Side-chain swaps in a nanobody against D-aminoacyl-tRNA deacylase

A single tryptophan marked the site on the target, bacterial D-aminoacyl-tRNA deacylase, among loops and strands that mixed charged and nonpolar residues. Every structure and outcome here was computed, and none was confirmed by experiment.

Target sequence: MRVIVQRVLSASVASGDESAVHIGPGLLVLSGIAPADDQAALGWMCRKVVNLRIFDDEAGRMNRSVKDIGGEILLVSQFTLYSDVSSGNRPGFSGAAGYDIAKPLFEKFHQMVQQEMERPVATGWYGEHMQVALVNDGPVTLIIDSPTRS

Starting nanobody: QVQLVESGGGLVQTGGSLRLSCAASGRTSNILAMGWFRQAPGKEREFVSSIYWSTGTTFYANSVKGRFTISRDNAKNTVYLQMNSLKAEDTAVYYCAATTRARLGPLKEEDVSYWGQGTQVTVSS

Predicted structure:
Amino acid sequence: MRVIVQRVLSASVASGDESAVHIGPGLLVLSGIAPADDQAALGWMCRKVVNLRIFDDEAGRMNRSVKDIGGEILLVSQFTLYSDVSSGNRPGFSGAAGYDIAKPLFEKFHQMVQQEMERPVATGWYGEHMQVALVNDGPVTLIIDSPTRS
Amino acid sequence: QVQLVESGGGLVQTGGSLRLSCAASGRTSNILAMGWFRQAPGKEREFVSSIYWSTGTTFYANSVKGRFTISRDNAKNTVYLQMNSLKAEDTAVYYCAATTRARLGPLKEEDVSYWGQGTQVTVSS
């Protein structure tokens, strides 16, 4: 499993004519599912995202998690995180799980993040064309891959 | 789009009970909480109750605590408001509300993404 975590002052996602989904201070999490991803990979990533210490304490040091600050999470599916451009300029995405595998696992990941946060976690529309807006606070952007072995 | 359809309103005597239902349809996968607001004649719309979709955590206005119970049926995308020991002051149009915003606490009117059309509740003596 691969995620991009961005620390934000605000973020939103929209699709078509739907009203945008908004968060305030917290995390935008773009997530891609690999074919071999299982409950252990989802669990590890869930705990990593929720407990990641990238928010400033009163001394200006990154010692707080999103949960510590009472922050929000916007979780958005992004299979293109498994891009391969090693053989030309057209990206391949063969490292990403197909829709029928990835959607149930993403929905499970969303439920797991909500359980770990002990609060609702905002999300977009799986598999749809979406517009994502954010104000990155920092900037702070992390690329996180789940371990291939437990 | 999400559509919210209320039902179960009507006329009831003081001390009676009603059960409101609100069914959500359409693209509901990102709804995080649902709840109820009410508006009495000549008054501003006020919060009644809300429930988190994920955890089932409930919130109530002080005026309805112990008399009203909110519940959900995730399989039917439906929330219910059981109203017991009804009083004349409970007479209002009751609106179903849903949010896609992840705030902690009771559903705030400013965070409501979708509204129902409202259902009338009238409590007579």

Residues are numbered sequentially, without an antibody scheme. In the starting model, the nanobody's CDR1 lay against the target's Trp125, CDR2 reached its Gln114 and Pro120, and CDR3 met its Val21, His22 and Arg119. Each candidate carried several nanobody swaps and was compared with the parent, the best design so far.

Candidate 1. L32V, S54N, T100N and L104N were judged strongly detrimental to predicted binding. In the parent, CDR1's Leu32 rested on the target's Pro120, Val121 and Ala122, and CDR2's Ser54 on its Gln114. In CDR3, Thr100 met the target's Val21 and Leu104 its Arg119. No reliable complex emerged, perhaps because a shorter valine and polar asparagines offered less nonpolar surface.

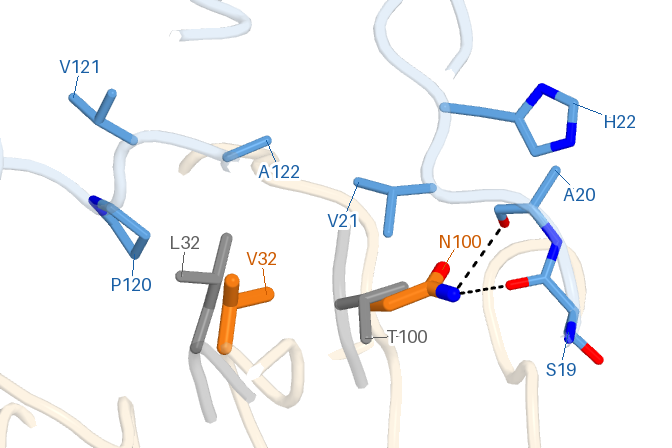
T100N and L32V near the target's Val21 and Pro120, with old side chains gray, new ones orange and target residues blue. The close-ups each come from a single predicted structure, whose polar contacts are dashed; the text counts only contacts that most of the models share.

Candidate 2. For Y52F, T100L, R101Y and G105S, the predicted effect on binding was favorable. Leu100 spread across the target's Ser19, Ala20 and Val21 and formed a backbone hydrogen bond with its His22. Tyr101 gave up arginine's salt bridge to the target's Glu72 but lay against His22 and hydrogen-bonded to it. CDR2's Phe52 kept the contact with the target's Pro120, while CDR3's Ser105 had no lasting partner.

Elsewhere, the nanobody's Asn30 gained hydrogen bonds to the target backbone at Thr123 and Gly124, and its Ala102 lost one to Arg119. A closer fit along the target strand may have outweighed the losses, though no swap was tested alone. All four passed into the new parent.

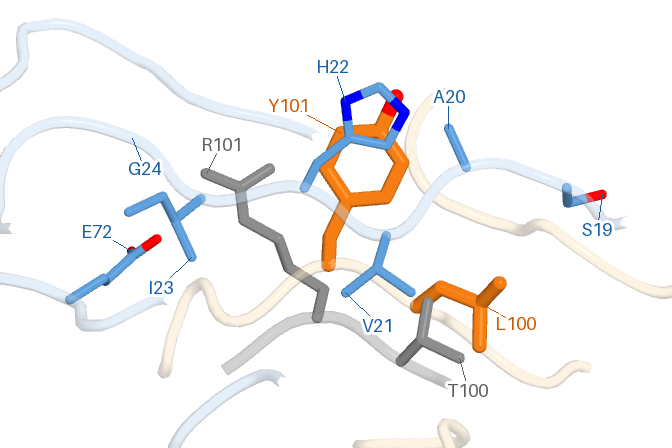
T100L and R101Y beside the target's Ser19 to Gly24 and Glu72.

Candidate 3. Grafting R27G, L32V, S54D and Y114H onto the parent greatly loosened its predicted grip. CDR1's Arg27 had lain against the target's Trp125 and formed salt bridges with its Glu18 and Glu128, none of which glycine could do. CDR3's Tyr114 had also hydrogen-bonded to Glu18. Weaker anchoring at this acidic patch was plausible, but the candidate's placement was too uncertain to confirm it.

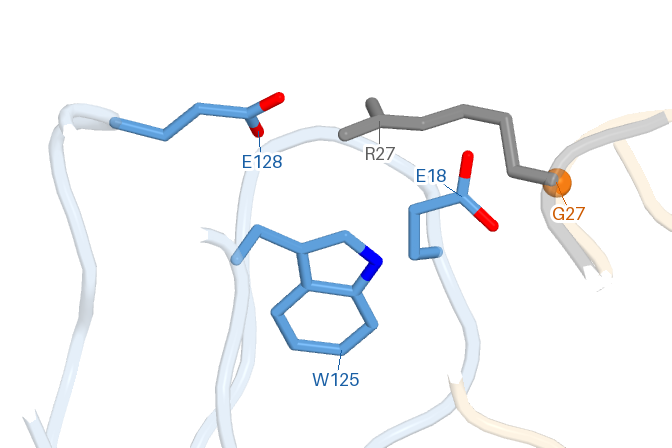
R27G laid onto the parent's pose, near the target's Glu18, Trp125 and Glu128.

Candidate 4. The verdict on R27H, F52V, S54Q and S113H was a steep fall in predicted binding. Histidine, shorter than Arg27 and mostly neutral, would struggle to bridge the target's glutamates, and valine lacked the ring that Phe52 set against the target's Pro120. CDR3's Ser113 had only grazed the target's Ser19. Without a dependable model, these explanations remained inferences.

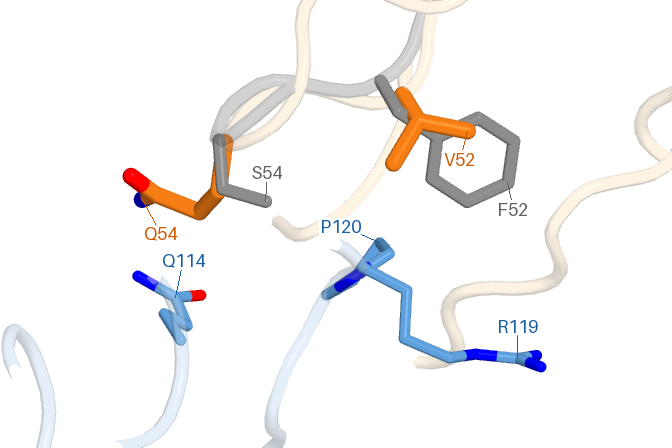
S54Q and F52V laid onto the parent's pose, near the target's Gln114, Arg119 and Pro120.

Candidate 5. The computed effect of L100R, Y101R and L104D on binding was strongly unfavorable. Yet Arg100 formed a salt bridge with the target's Glu18, and Arg101 restored the one with its Glu72. In exchange, position 100 lost its backbone bond to the target's His22, Asp104 touched the target's Arg119 but no longer Pro120, and the nanobody's Asn30 lost its hydrogen bond to Trp125. The added charge pairs apparently could not repay the poorer fit and the cost of shedding water.

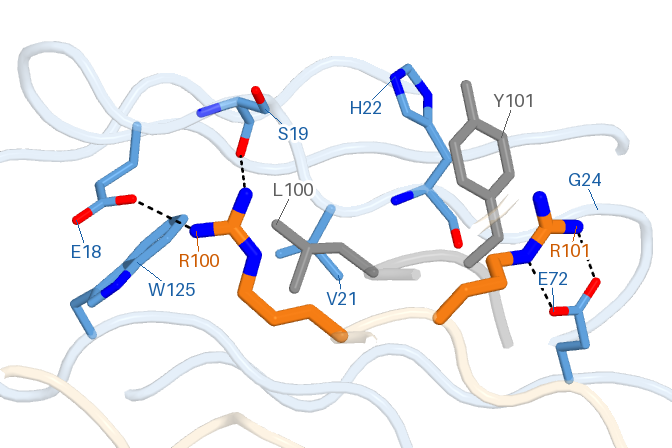
L100R and Y101R among the target's Glu18, Val21, His22, Glu72 and Trp125.

Candidate 6. Adding N30S, S54N, A102V and Y114S left the predicted hold far weaker. CDR1's Asn30 had hydrogen-bonded to the target's Trp125 and to its backbone at Thr123 and Gly124, a network that serine might not span. CDR3's Ala102 sat against the target's Glu72, its backbone bonded to His22, where a branched valine may have been crowded. No convincing arrangement was found.

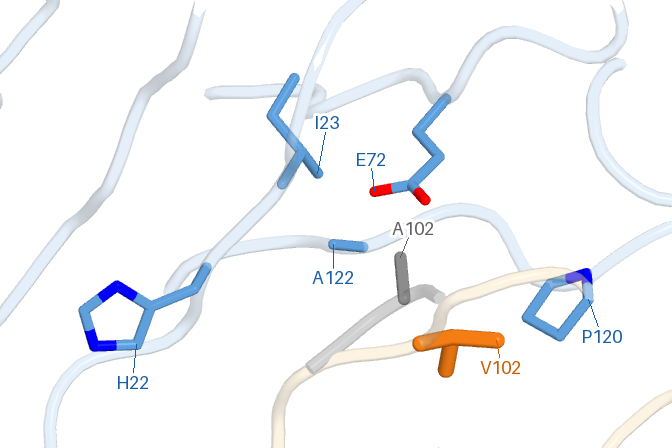
A102V laid onto the parent's pose, near the target's His22, Ile23 and Glu72.

Candidate 7. S54Y, T55D and Y114H proved highly detrimental in the prediction. Tyrosine added bulk where Ser54 had met the target's helix at Gln114, and histidine shortened the nanobody side chain that had reached the target's Glu18. CDR2's Thr55 had rested on the target's Arg119, so aspartate might have been expected to pair with it, but no trustworthy complex showed this.

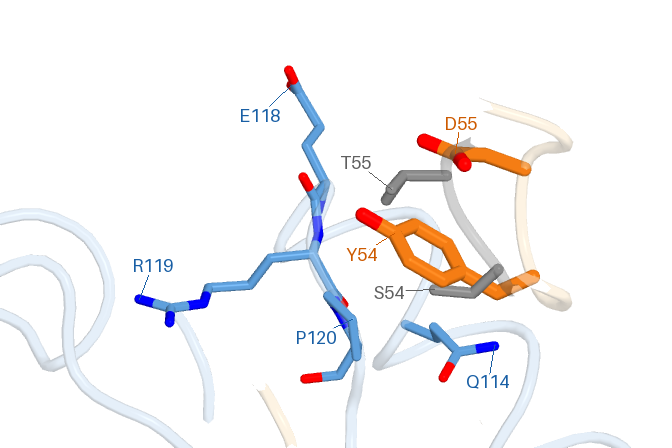
S54Y and T55D near the target's Gln114, Glu118 and Arg119.

Candidate 8. For F52M, L100Y, L104W and Y114R, the modelled effect on binding was very unfavorable. Large rings replaced Leu100, on the target's Ser19 to Val21, and Leu104, on its Arg119 and Pro120. Methionine removed the ring at position 52, and Arg114 offered a possible charge partner for the target's Glu18. The candidate could not be placed reliably, leaving crowding as only one possible cause.

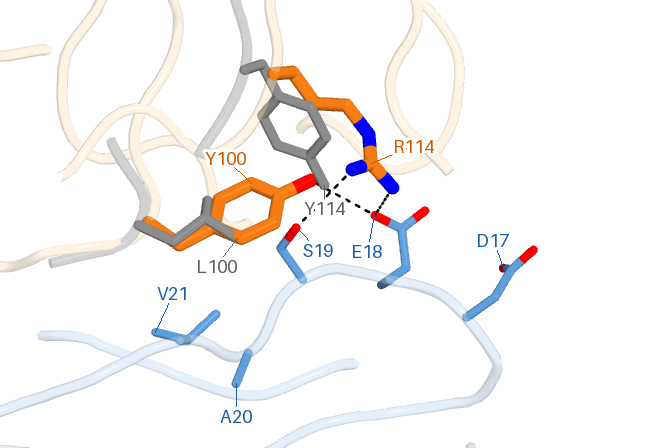
L100Y and Y114R beside the target's Asp17 to Val21.

Candidate 9. With N30G, F52Y and R103A grafted on, the predicted grip slackened sharply, and no clear binding mode remained. Tyr52 had already sat on the target's Pro120 in the starting design, and CDR3's Arg103 only brushed the target's Glu72. Suspicion therefore fell on Gly30, which lacked asparagine's hydrogen-bonding amide, although Arg103 might have helped shape its loop.

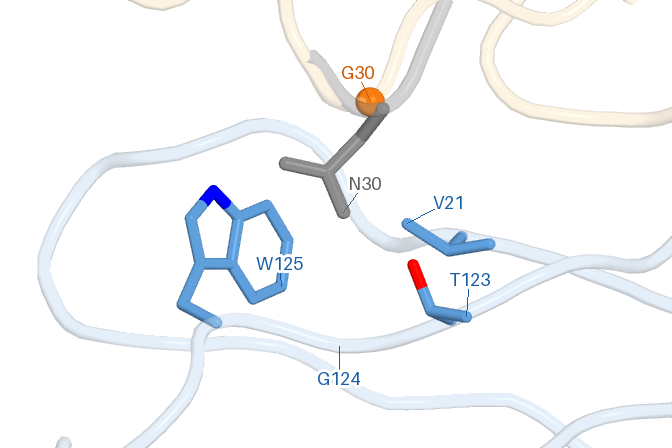
N30G laid onto the parent's pose, near the target's Val21, Thr123, Gly124 and Trp125.

Candidate 10. L32F, A102S and L104N were rated much worse for predicted binding. Phenylalanine enlarged the side chain that had met the target's Ala122, serine added a hydroxyl where Ala102 had touched its Glu72, and asparagine replaced Leu104's hydrocarbon over its Arg119 and Pro120. Any of these could have spoiled a close fit, and the uncertain structure could not separate them.

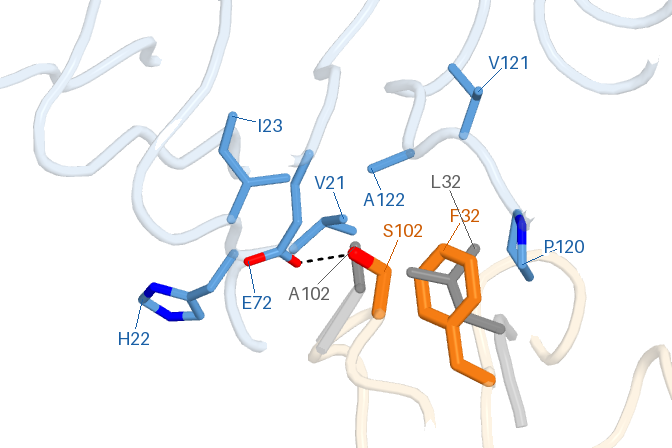
A102S and L32F near the target's His22, Glu72 and Ala122.

Candidate 11. The expected effect of T55L, L104Y and K108S on binding was favorable. Leu55 reached the target's Pro120 as well as its Arg119, whereas threonine had met only the arginine. Tyr104 kept both of those partners, and CDR3's position 108 made no persistent contact before or after. Fuller coverage of the proline ring and the arginine's hydrocarbon stem may have helped, but the credit could not be divided. All three swaps joined the parent.

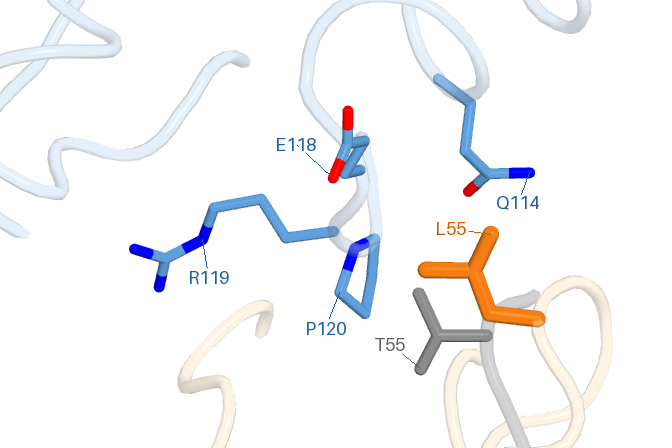
T55L beside the target's Arg119 and Pro120.

Candidate 12. Introducing F52I, L55F, A102L and R103I greatly weakened the predicted hold. Phe52 and Leu55 had shared the target's Pro120, and the swaps moved the ring from one position to the other. Leucine also demanded more room than Ala102 had occupied beside the target's His22 and Glu72. The complex was unresolved, but the result suggested that nonpolar character could not substitute for shape.

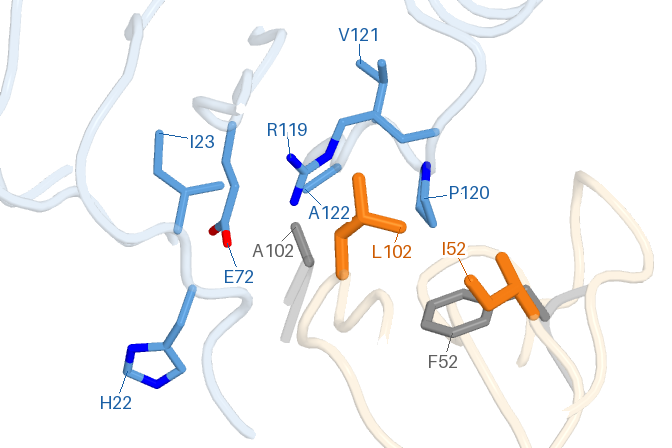
A102L and F52I laid onto the parent's pose, near the target's His22, Glu72 and Pro120.

Candidate 13. The computed verdict on L55I, L100N, Y104I and Y114M was a large loss in binding, with no credible placement. Isoleucines, which branch close to the backbone, replaced Leu55 and Tyr104 on the target's Arg119 and Pro120. Asparagine put a polar group where Leu100 had covered the target's Val21. Methionine lacked the hydroxyl of Tyr114, which in this parent hydrogen-bonded to the target's Ser19 backbone.

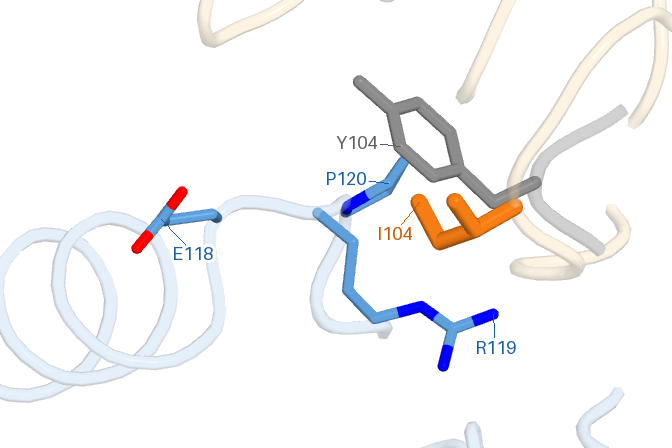
Y104I beside the target's Glu118, Arg119 and Pro120.

Candidate 14. For N30L, F52Y and R103G, the predicted effect on binding was again strongly unfavorable. Leucine resembled Asn30 in size but had no amide to offer the target's Thr123 to Trp125, hinting that polarity mattered there. However, the structure was unreliable, and the accompanying swaps altered the same positions as in candidate 9.

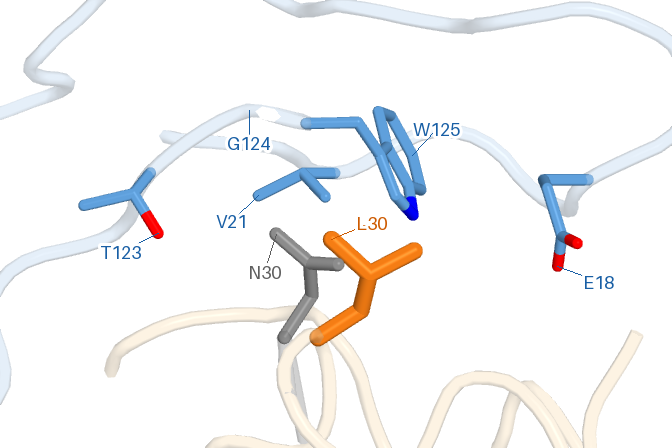
N30L laid onto the parent's pose, near the target's Thr123, Gly124 and Trp125.

Candidate 15. Grafting R27L, S54N and L100Y onto the parent severely loosened its modelled grip. Leucine could not retain Arg27's salt bridges to the target's Glu18 and Glu128. Asparagine lengthened Ser54, which by then hydrogen-bonded to the target's Gln114, and tyrosine may have been too large for Leu100's place on the target's Val21. No well-defined complex was available to check this.

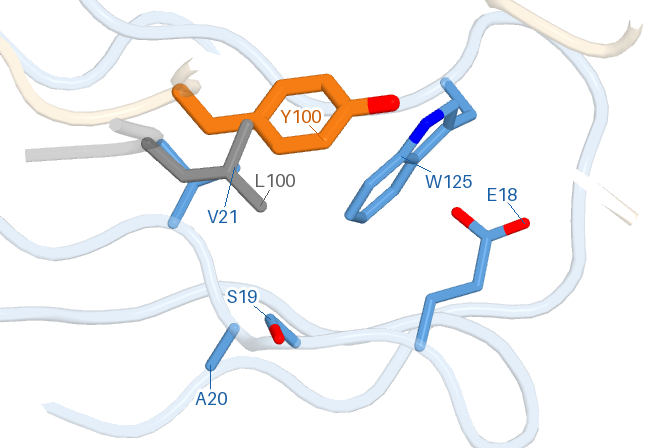
L100Y near the target's Ser19, Ala20, Val21 and Trp125.

The best design was candidate 11, carrying Y52F, T55L, T100L, R101Y, L104Y, G105S and K108S. Its predicted binding was far better than that of the start, and its interface was modelled with moderate confidence.

Final nanobody: QVQLVESGGGLVQTGGSLRLSCAASGRTSNILAMGWFRQAPGKEREFVSSIFWSLGTTFYANSVKGRFTISRDNAKNTVYLQMNSLKAEDTAVYYCAATLYARYSPLSEEDVSYWGQGTQVTVSS

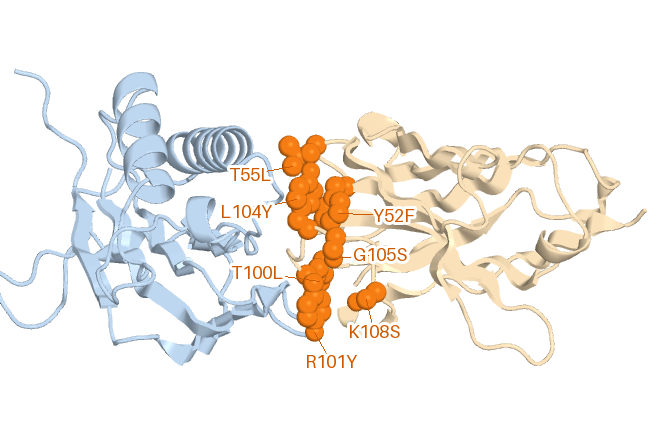
The final complex, with the target pale blue, the nanobody pale orange and side chains changed from the start as orange spheres.

Because swaps always came in groups, each preference remained tentative. In CDR1, the predictions favored a long positive side chain, Arg27, at the target's Glu18, Glu128 and Trp125, the amide of Asn30 at its Thr123 to Trp125, and Leu32 on its Ala122. Along the target's Ser19 to His22, they favored nonpolar Leu100, aromatic Tyr101 and small Ala102, with Tyr114 supplying a hydrogen bond. Around the target's Arg119 and Pro120, they favored Phe52, Leu55 and Tyr104, with small, polar Ser54 facing its Gln114.

The predictions argued against replacing Arg27 or Asn30, enlarging positions 54 or 102, treating nonpolar side chains as interchangeable, and trading close packing and backbone hydrogen bonds for extra salt bridges.